# Fitting a nanobody to the surface of ParE

How do you cover an oily patch of protein when charged and polar groups are scattered around it? Burying hydrocarbon is generally favorable, but a polar group that loses its water needs a new partner. That is the problem posed by this largely helical site on plasmid stabilization system protein ParE, from Verrucomicrobiota.

The target sequence, which may be one domain of the protein: MMDLIFLLGADIQSAFNQLKEQQVGRGYIFMQCLDAALTYLRGHPEIGLRYQTPYRRLLISKFPYGIFYEVQSQRVVLVAVMDLRQNPRVIRQHLFGK

The starting binder, a nanobody: EVQLVESGGGLVQPGGSLRLSCAASGFDFNALGMSWVRQAPGKGLEWVATIFIRIGFIDYVDSVKGRFTISRDNAKKSLYLQMNSLRAEDTAVYYCARSRGGPGDFDYRGQGTLVTVSS

The two are predicted to dock like this:
């Protein structure tokens, strides 16, 4: 299994807060779905669709969120977790620093 | 067999501190969230804090934010609750619980450890 390197703590907090405000318990369901996605990613790092080099995107079950990550030699670097309903320009700015 | 064993409760004065421990066994400690819940005398269960162990994400009920800290030791399969600036309203039996879904949805809990905050 690949090591996971997390660069996305603020993204997770933001998603949790937003989902918690929508409905009681929804943030917790999101965390369970996120954890399931990360577990799968450790064993299958190529499962996410290629997005824009160097990043891949894996969808989180039951939620309109994606995990953006890069596969390196011995590890997977998790760079963002974002609501995919956002303006694509905002997503690219987050990933590429523009 | 799933076991959760709490310890570290006791009598403390307001403003004091206690550290609660929970030893877990019989399941994958990194799966699902782990929680502290409490039950004041004559009251229902109140959720206090949750940690999603693999992700490291932590959430607290508002009344304890800044005073309580949940943590874990994955090698020892132990969950902790550091309680500072204790108040009389924190008096309760504290339970370690394994979360399944939303707040208050637990499938296993321990026997509890009593915390009494009194002058």
């Amino acid at each position: 299994m690949m090591d996971l390197i997390f660069l996305l703590g603020a993204d997770i907090q933001s998603a949790f807060n937003q989902l918690k405000e929508q409905q009681v318990g929804r943030g917790y369901i999101f965390m369970q779905c996120l954890d399931a996605a990360l577990t799968y990613l450790r064993g299958h790092p190529e499962i996410g669709l290629r997005y824009q080099t160097p990043y891949r995107r894996l969808l989180i079950s039951k939620f309109p969120y994606g995990i953006f990550y890069e596969v390196q030699s011995q590890r997977v670097v998790l760079v963002a977790v974002m609501d995919l309903r956002q303006n694509p320009r905002v997503i690219r700015q987050h990933l590429f620093g523009k | 067999e799933v076991q959760l064993v709490e310890s570290g409760g006791g009598l403390v004065q307001p403003g004091g501190s206690l550290r609660l421990s929970c030893a877990a066994s019989g399941f994958d400690f990194n799966a699902l969230g782990m929680s502290w819940v409490r039950q004041a005398p004559g009251k229902g269960l109140e959720w206090v804090a949750t940690i999603f162990i693999r992700i490291g994400f932590i959430d607290y009920v508002d009344s304890v934010k800044g005073r309580f800290t949940i943590s874990r030791d994955n090698a020892k399969k132990s969950l902790y609750l550091q309680m500072n600036s204790l108040r009389a309203e924190d008096t309760a039996v504290y339970y370690c619980a394994r979360s399944r879904g939303g707040p208050g949805d637990f499938d296993y809990r321990g026997q509890g450890t009593l915390v009494t905050v009194s002058s």

Every structure here, and every gain, loss or tie, is a computed estimate and not a measurement. Residues are numbered sequentially along each chain, without an antibody numbering scheme. Each step makes one change to the current lead, the best design so far, and is judged against it.

## Step 1: T50H

Binder residue T50, in the CDR2 loop, rests against the target's Y28. With histidine in its place, the modelled interface holds about level. H50 meets the same tyrosine, so the larger side chain seems to add little, and threonine stays.

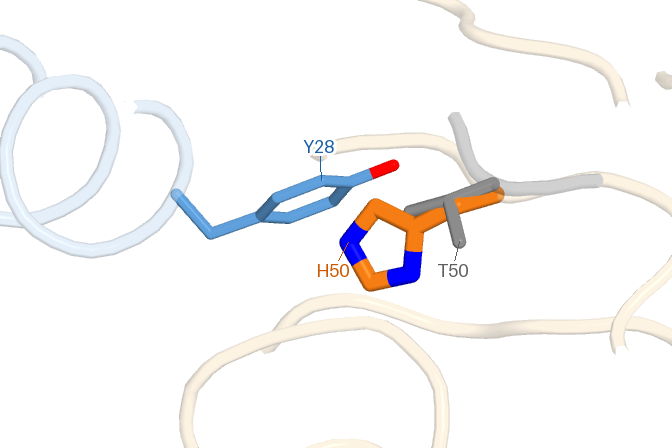
T50H beside target Y28, with the old side chain in gray, the new one in orange and the target's residues in blue. These views use one predicted model apiece and draw its polar contacts as dashes; the text counts only contacts that most of the models share.

## Step 2: I58T

I58, also in CDR2, has no lasting contact with the target and is changed to threonine. The variant outperforms the starting design in silico and becomes the current lead. T58 has no steady partner either, so the contacts do not explain the gain.

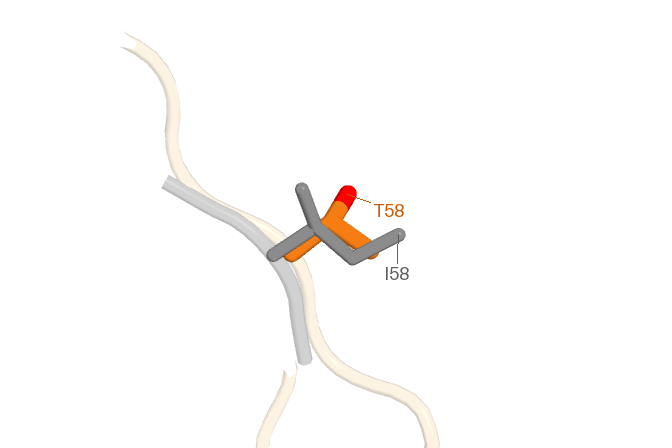
I58T, with no target residue near enough to draw.

## Step 3: F52I

The ring of CDR2's F52 lies against target Y28 and M31, and isoleucine offers a branched hydrocarbon instead. The modelled interface deteriorates sharply. No reliable pose emerges, which suggests that hydrophobicity alone cannot replace the flat ring.

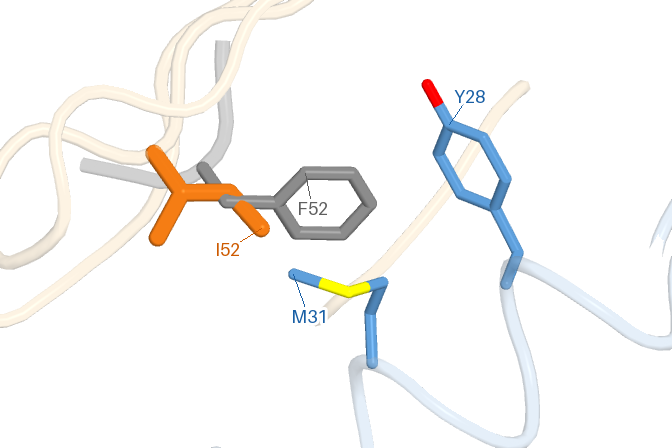
F52I with target Y28 and M31.

## Step 4: L32I

In CDR1, the binder's L32 only grazes the target's Q32. Changing it to isoleucine moves the side chain's branch closer to the backbone. This variant badly underperforms in silico and cannot be placed on the target with confidence. So faint a contact hardly explains the loss; perhaps the new branching disturbs the loop.

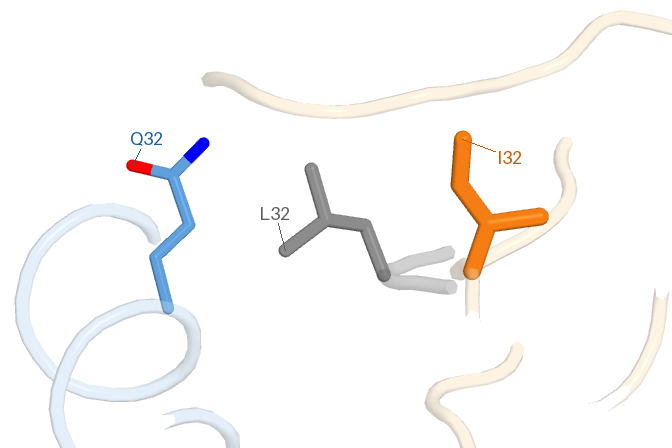
The binder's L32I change next to target Q32.

## Step 5: G101L

G101 in CDR3 hydrogen-bonds through its backbone to target Q32. Giving it a leucine side chain leaves the design about even in silico. L101 merely brushes Q32, apparently trading one modest contact for another, and the change is not kept.

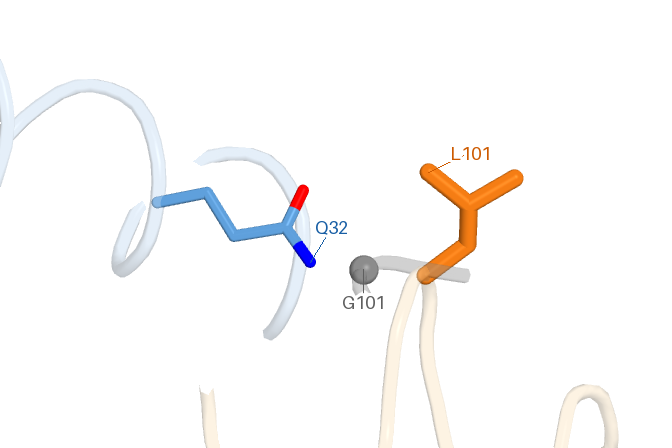
G101L alongside target Q32.

## Step 6: F52Q

Polar glutamine now replaces the binder's F52, the ring that meets target Y28 and M31. The result is a steep deterioration of the modelled interface, with no dependable pose. An amide is probably a poor substitute for a broad nonpolar face against tyrosine and methionine.

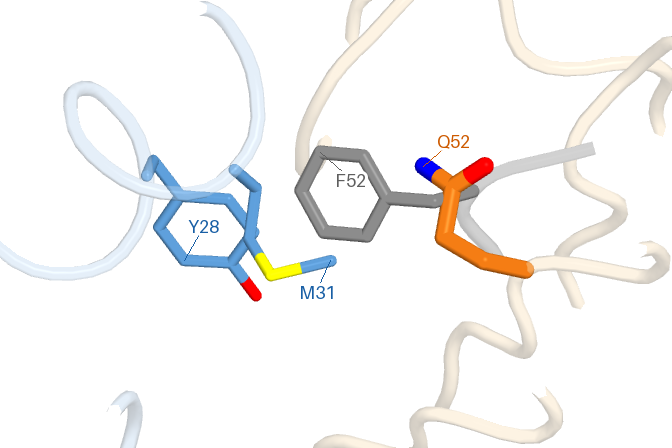
F52Q with target Y28 and M31.

## Step 7: F52L

Leucine takes its turn at binder position 52, again replacing the ring against target Y28 and M31. It underperforms the current lead in silico by a wide margin, and its placement is uncertain. With isoleucine, glutamine and leucine all falling short, the likely requirement is phenylalanine's size and aromatic shape. F52 stays.

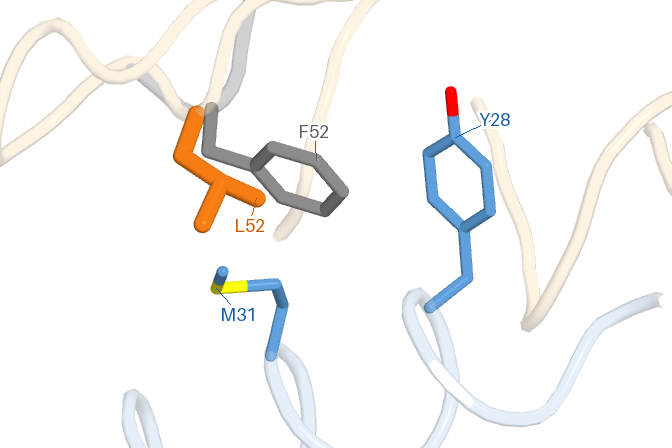
F52L beside target Y28 and M31.

## Step 8: G101F

The binder's G101, with its backbone hydrogen bond to target Q32, becomes phenylalanine. The modelled interface neither improves nor deteriorates appreciably. F101 makes only glancing contact with Q32, while the backbone of neighboring binder residue R100 picks up a hydrogen bond to it. Bulk appears tolerated but unrewarded here, so glycine remains.

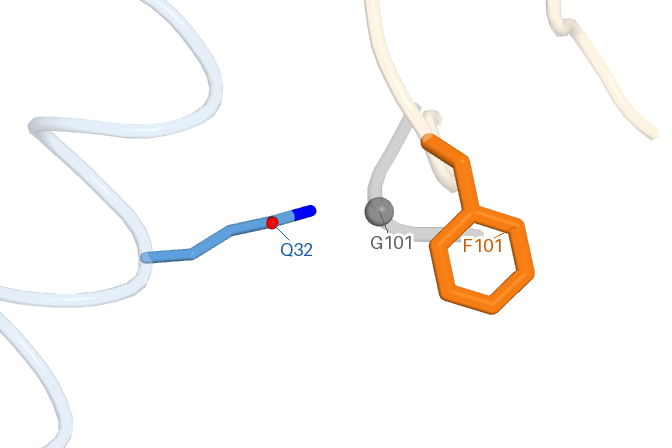
G101F near target Q32.

## Step 9: R54K

In the current lead, CDR2's R54 forms a salt bridge with target D35 while sitting near the positively charged target R42. Lysine, which carries the same charge on a shorter side chain, underperforms in silico.

K54 keeps the salt bridge, lies against D35 and hydrogen-bonds to target T39. Elsewhere, binder R100 gains a backbone hydrogen bond to target Q32, and binder I55 loses touch with target L34. These contacts do not clearly explain the decline, though arginine's broad, flat tip may fit the site better.

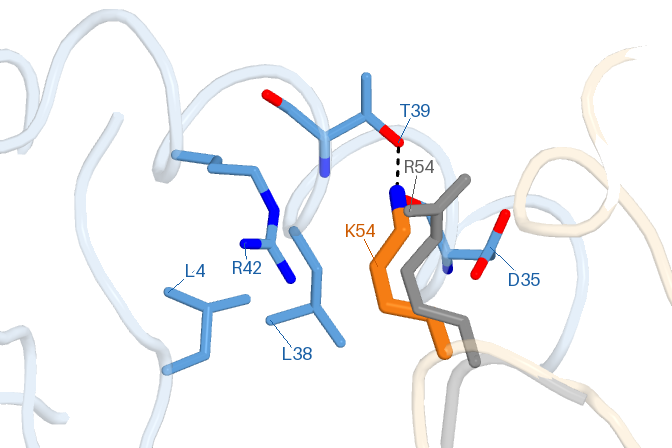
R54K among target L4, D35, L38, T39 and R42.

## Step 10: I55K

I55 in CDR2 nestles against target M31, L34, D35 and L38. When lysine takes over, the modelled interface deteriorates severely, leaving no trustworthy pose. Despite the nearby aspartate, these surroundings are mostly nonpolar, and a long, charged side chain is probably costly to bury there.

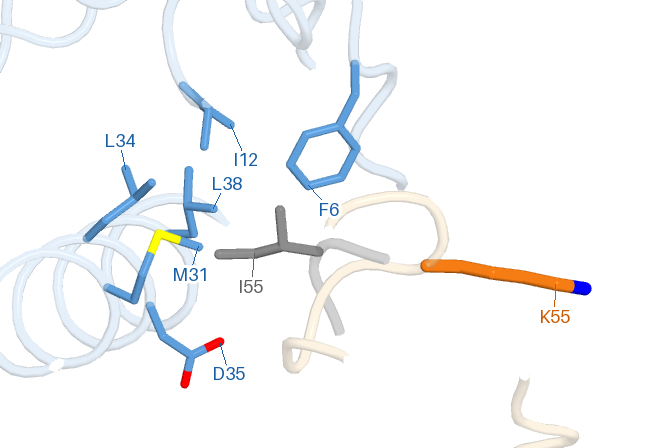
The I55K variant laid onto the earlier design's pose, with target F6, I12, M31, L34, D35 and L38.

## Step 11: R54N

Short, neutral asparagine replaces binder R54, the salt-bridge partner of target D35. In silico, the variant underperforms heavily, and no convincing arrangement of the complex is found. Giving up both the charge and the reach needed for that bridge is a plausible cause.

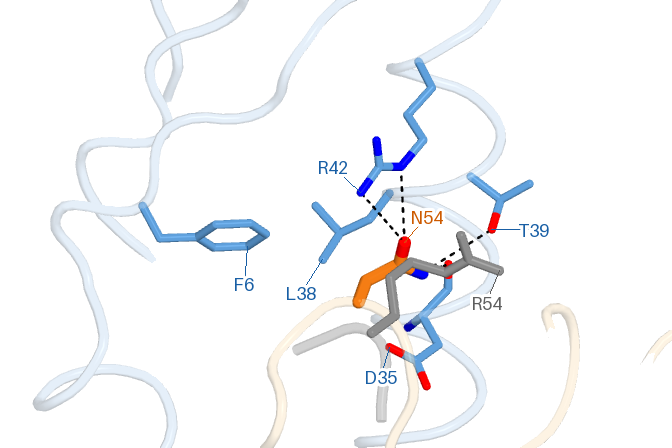
R54N with target F6, D35, L38, T39 and R42.

## Step 12: F57L

CDR2's F57 covers target I12, Q13, F16 and M31, and this step changes it to leucine. The two designs are roughly tied in silico, so the current lead stands. L57 reaches the same residues, binder I55 adds contact with target I12, and binder R100 gains a backbone hydrogen bond to target Q32. An aromatic ring seems dispensable at this position.

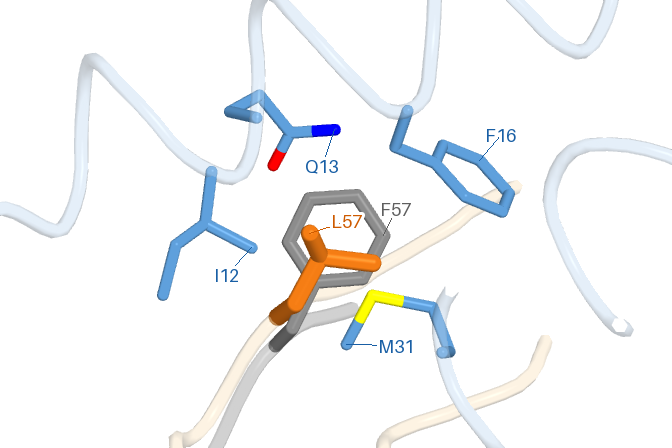
F57L against target I12, Q13, F16 and M31.

## Step 13: I55F

Phenylalanine replaces binder I55, which touches target M31, L34, D35 and L38. The modelled interface deteriorates. F55 contacts target F6, I12, M31, L34 and L38, and binder F52 now reaches target F16. Touching more of the target need not mean fitting it better, and the ring may be too bulky to settle comfortably.

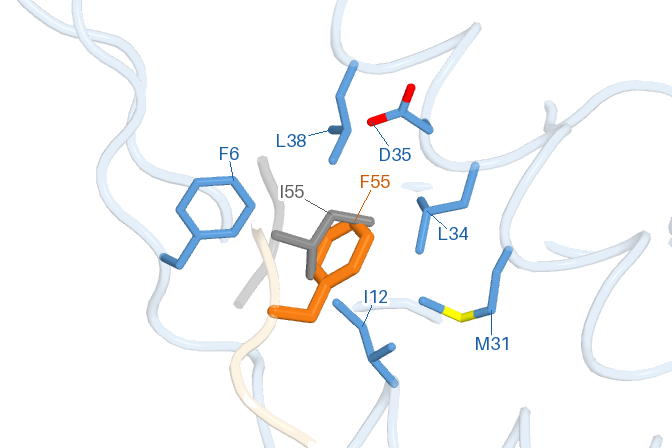
I55F amid target F6, I12, M31, L34, D35 and L38.

## Step 14: I55H

The same binder isoleucine, set against target M31, L34, D35 and L38, becomes histidine. This design underperforms in silico, with a pose too uncertain to read. Taken with lysine and phenylalanine, it suggests that long or ring-bearing side chains suit position 55 poorly.

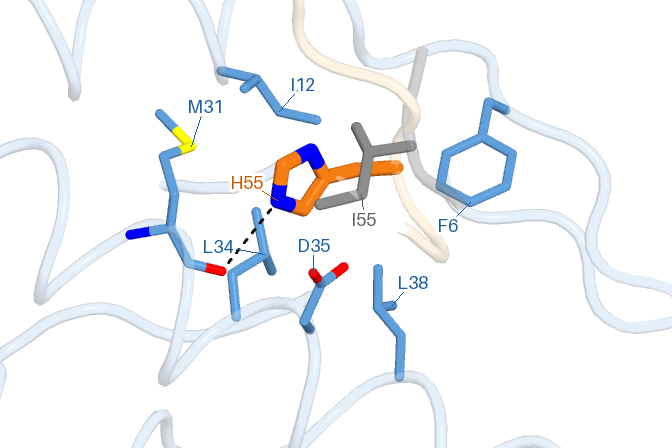
I55H with target F6, I12, M31, L34, D35 and L38.

## Step 15: F57V

Valine stands in for binder F57, opposite target I12, Q13, F16 and M31. The modelled interface improves greatly, and F57V joins I58T in the current lead.

V57 keeps all those partners while its neighbors find new ones on the target: F52 reaches F16, I55 reaches I12, and the backbone of T58 hydrogen-bonds to Q13. A reasonable inference is that compact valine lets the whole loop sit more snugly, whereas the longer leucine does not free enough room.

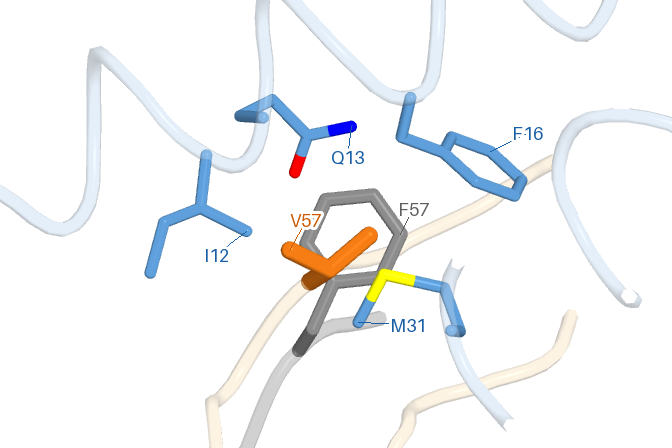
F57V facing target I12, Q13, F16 and M31.

## Step 16: L32F

The binder's L32 now leans on target Q32 and D35. Enlarging it to phenylalanine gives a design that underperforms in silico. F32 holds no stable contact, binder T50 parts from target Y28, and binder I55 loses target M31 and L38. The ring seems to unsettle the surrounding fit, and since isoleucine also fares poorly, leucine's particular shape probably matters. L32 is retained.

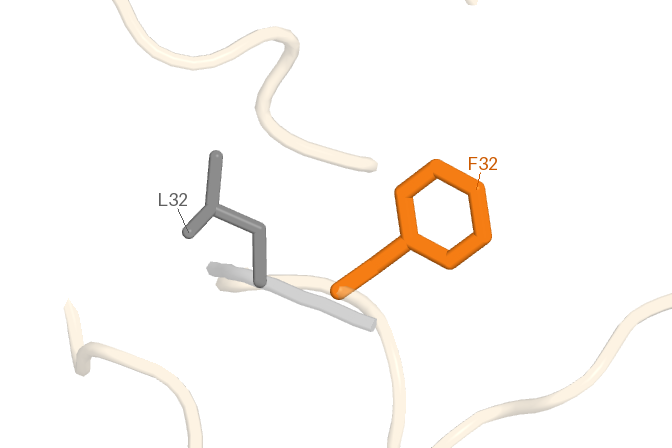
L32F, with the old binder laid onto the new pose and no target residue close enough to show.

## Step 17: I55T

In the current lead, I55 sits among target F6, I12, M31, L34 and L38. Threonine branches at the same point but is smaller and carries a hydroxyl. With this change the modelled interface improves, and the variant takes over as the current lead.

T55 keeps F6, I12 and M31 but gives up the leucines, and binder T50 loses target Y28. Meanwhile, binder R54 gains a hydrogen bond to the backbone of target D35, and the backbone of binder G101 gains one to target Q32. Compactness may count for more here than maximal hydrophobicity, perhaps by letting nearby polar groups line up.

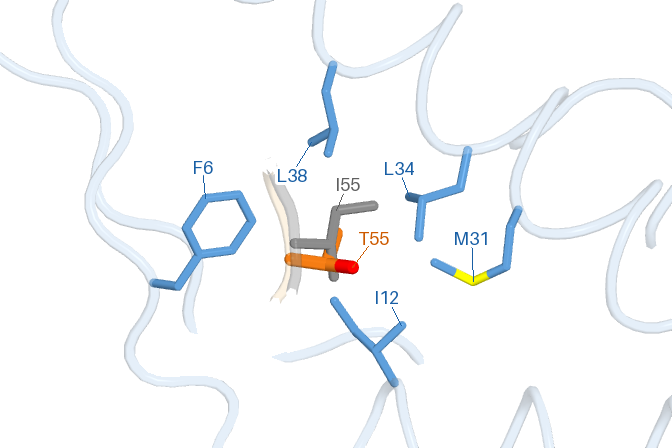
I55T with target F6, I12, M31, L34 and L38.

## Step 18: R54Y

Still close to target R42, binder R54 now lies along target F6 and L38, forms its salt bridge with D35, and hydrogen-bonds to T39 and the D35 backbone. Changing it to tyrosine makes the modelled interface deteriorate drastically.

Y54 rests on target L4, L38 and R42 and hydrogen-bonds to R42, but the links to D35 and T39 are gone. Binder L32 also loses target D35, and binder G101 loses its bond to target Q32. Removing the like-charge pairing apparently cannot repay the loss of arginine's polar network.

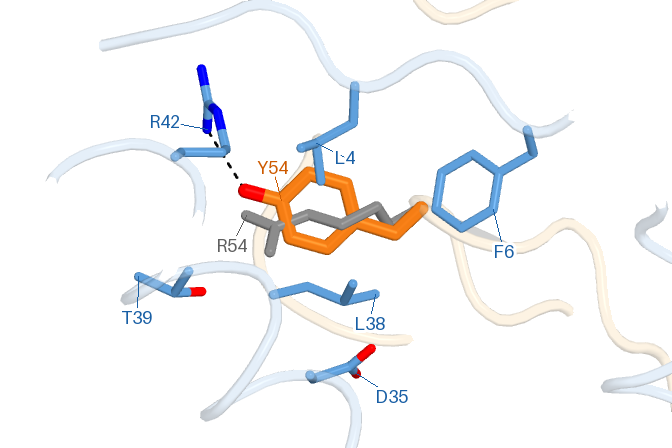
R54Y among target L4, F6, D35, L38, T39 and R42.

## What this target wants from a binder

The best design overall comes from step 17 and carries I55T, F57V and I58T. It far outperforms the starting design in silico, and its interface is predicted with confidence.

Its sequence: EVQLVESGGGLVQPGGSLRLSCAASGFDFNALGMSWVRQAPGKGLEWVATIFIRTGVTDYVDSVKGRFTISRDNAKKSLYLQMNSLRAEDTAVYYCARSRGGPGDFDYRGQGTLVTVSS

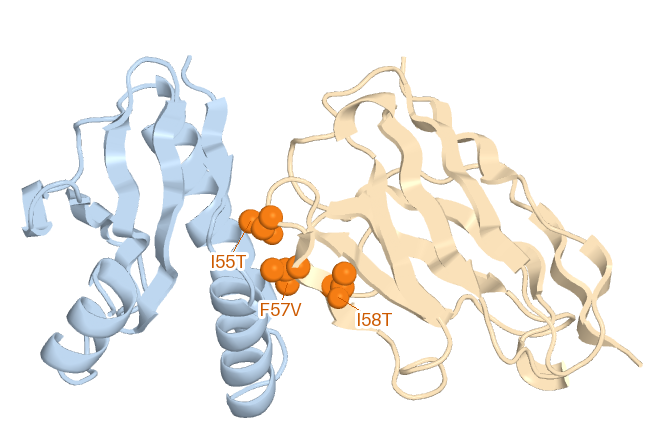
The whole final complex, with the target in pale blue, the binder in pale orange and the side chains changed by I55T, F57V and I58T as orange spheres.

CDR2 carries most of the modelled interface. The predictions favor an aromatic F52 against target F16, Y28 and M31, and a long, positive R54 engaging target D35 and T39. Beside these anchors they favor small, branched side chains: threonine at 55, facing target F6, I12 and M31, and valine at 57, facing I12, Q13, F16 and M31. Threonine is preferred to isoleucine at 58 and, in the final model, hydrogen-bonds to target Q13.

Outside CDR2, the predictions favor keeping binder L32 against target Q32 and D35. Binder D59 forms a salt bridge with target K20 and a hydrogen bond with Y28, which binder P103 also touches, though neither binder position is varied here.

The larger side chains tried at binder positions 50 and 101 bring no computed benefit. What the predictions warn against is removing the ring at 52, replacing the arginine at 54, reshaping the leucine at 32, or putting a long, charged side chain or a ring at 55.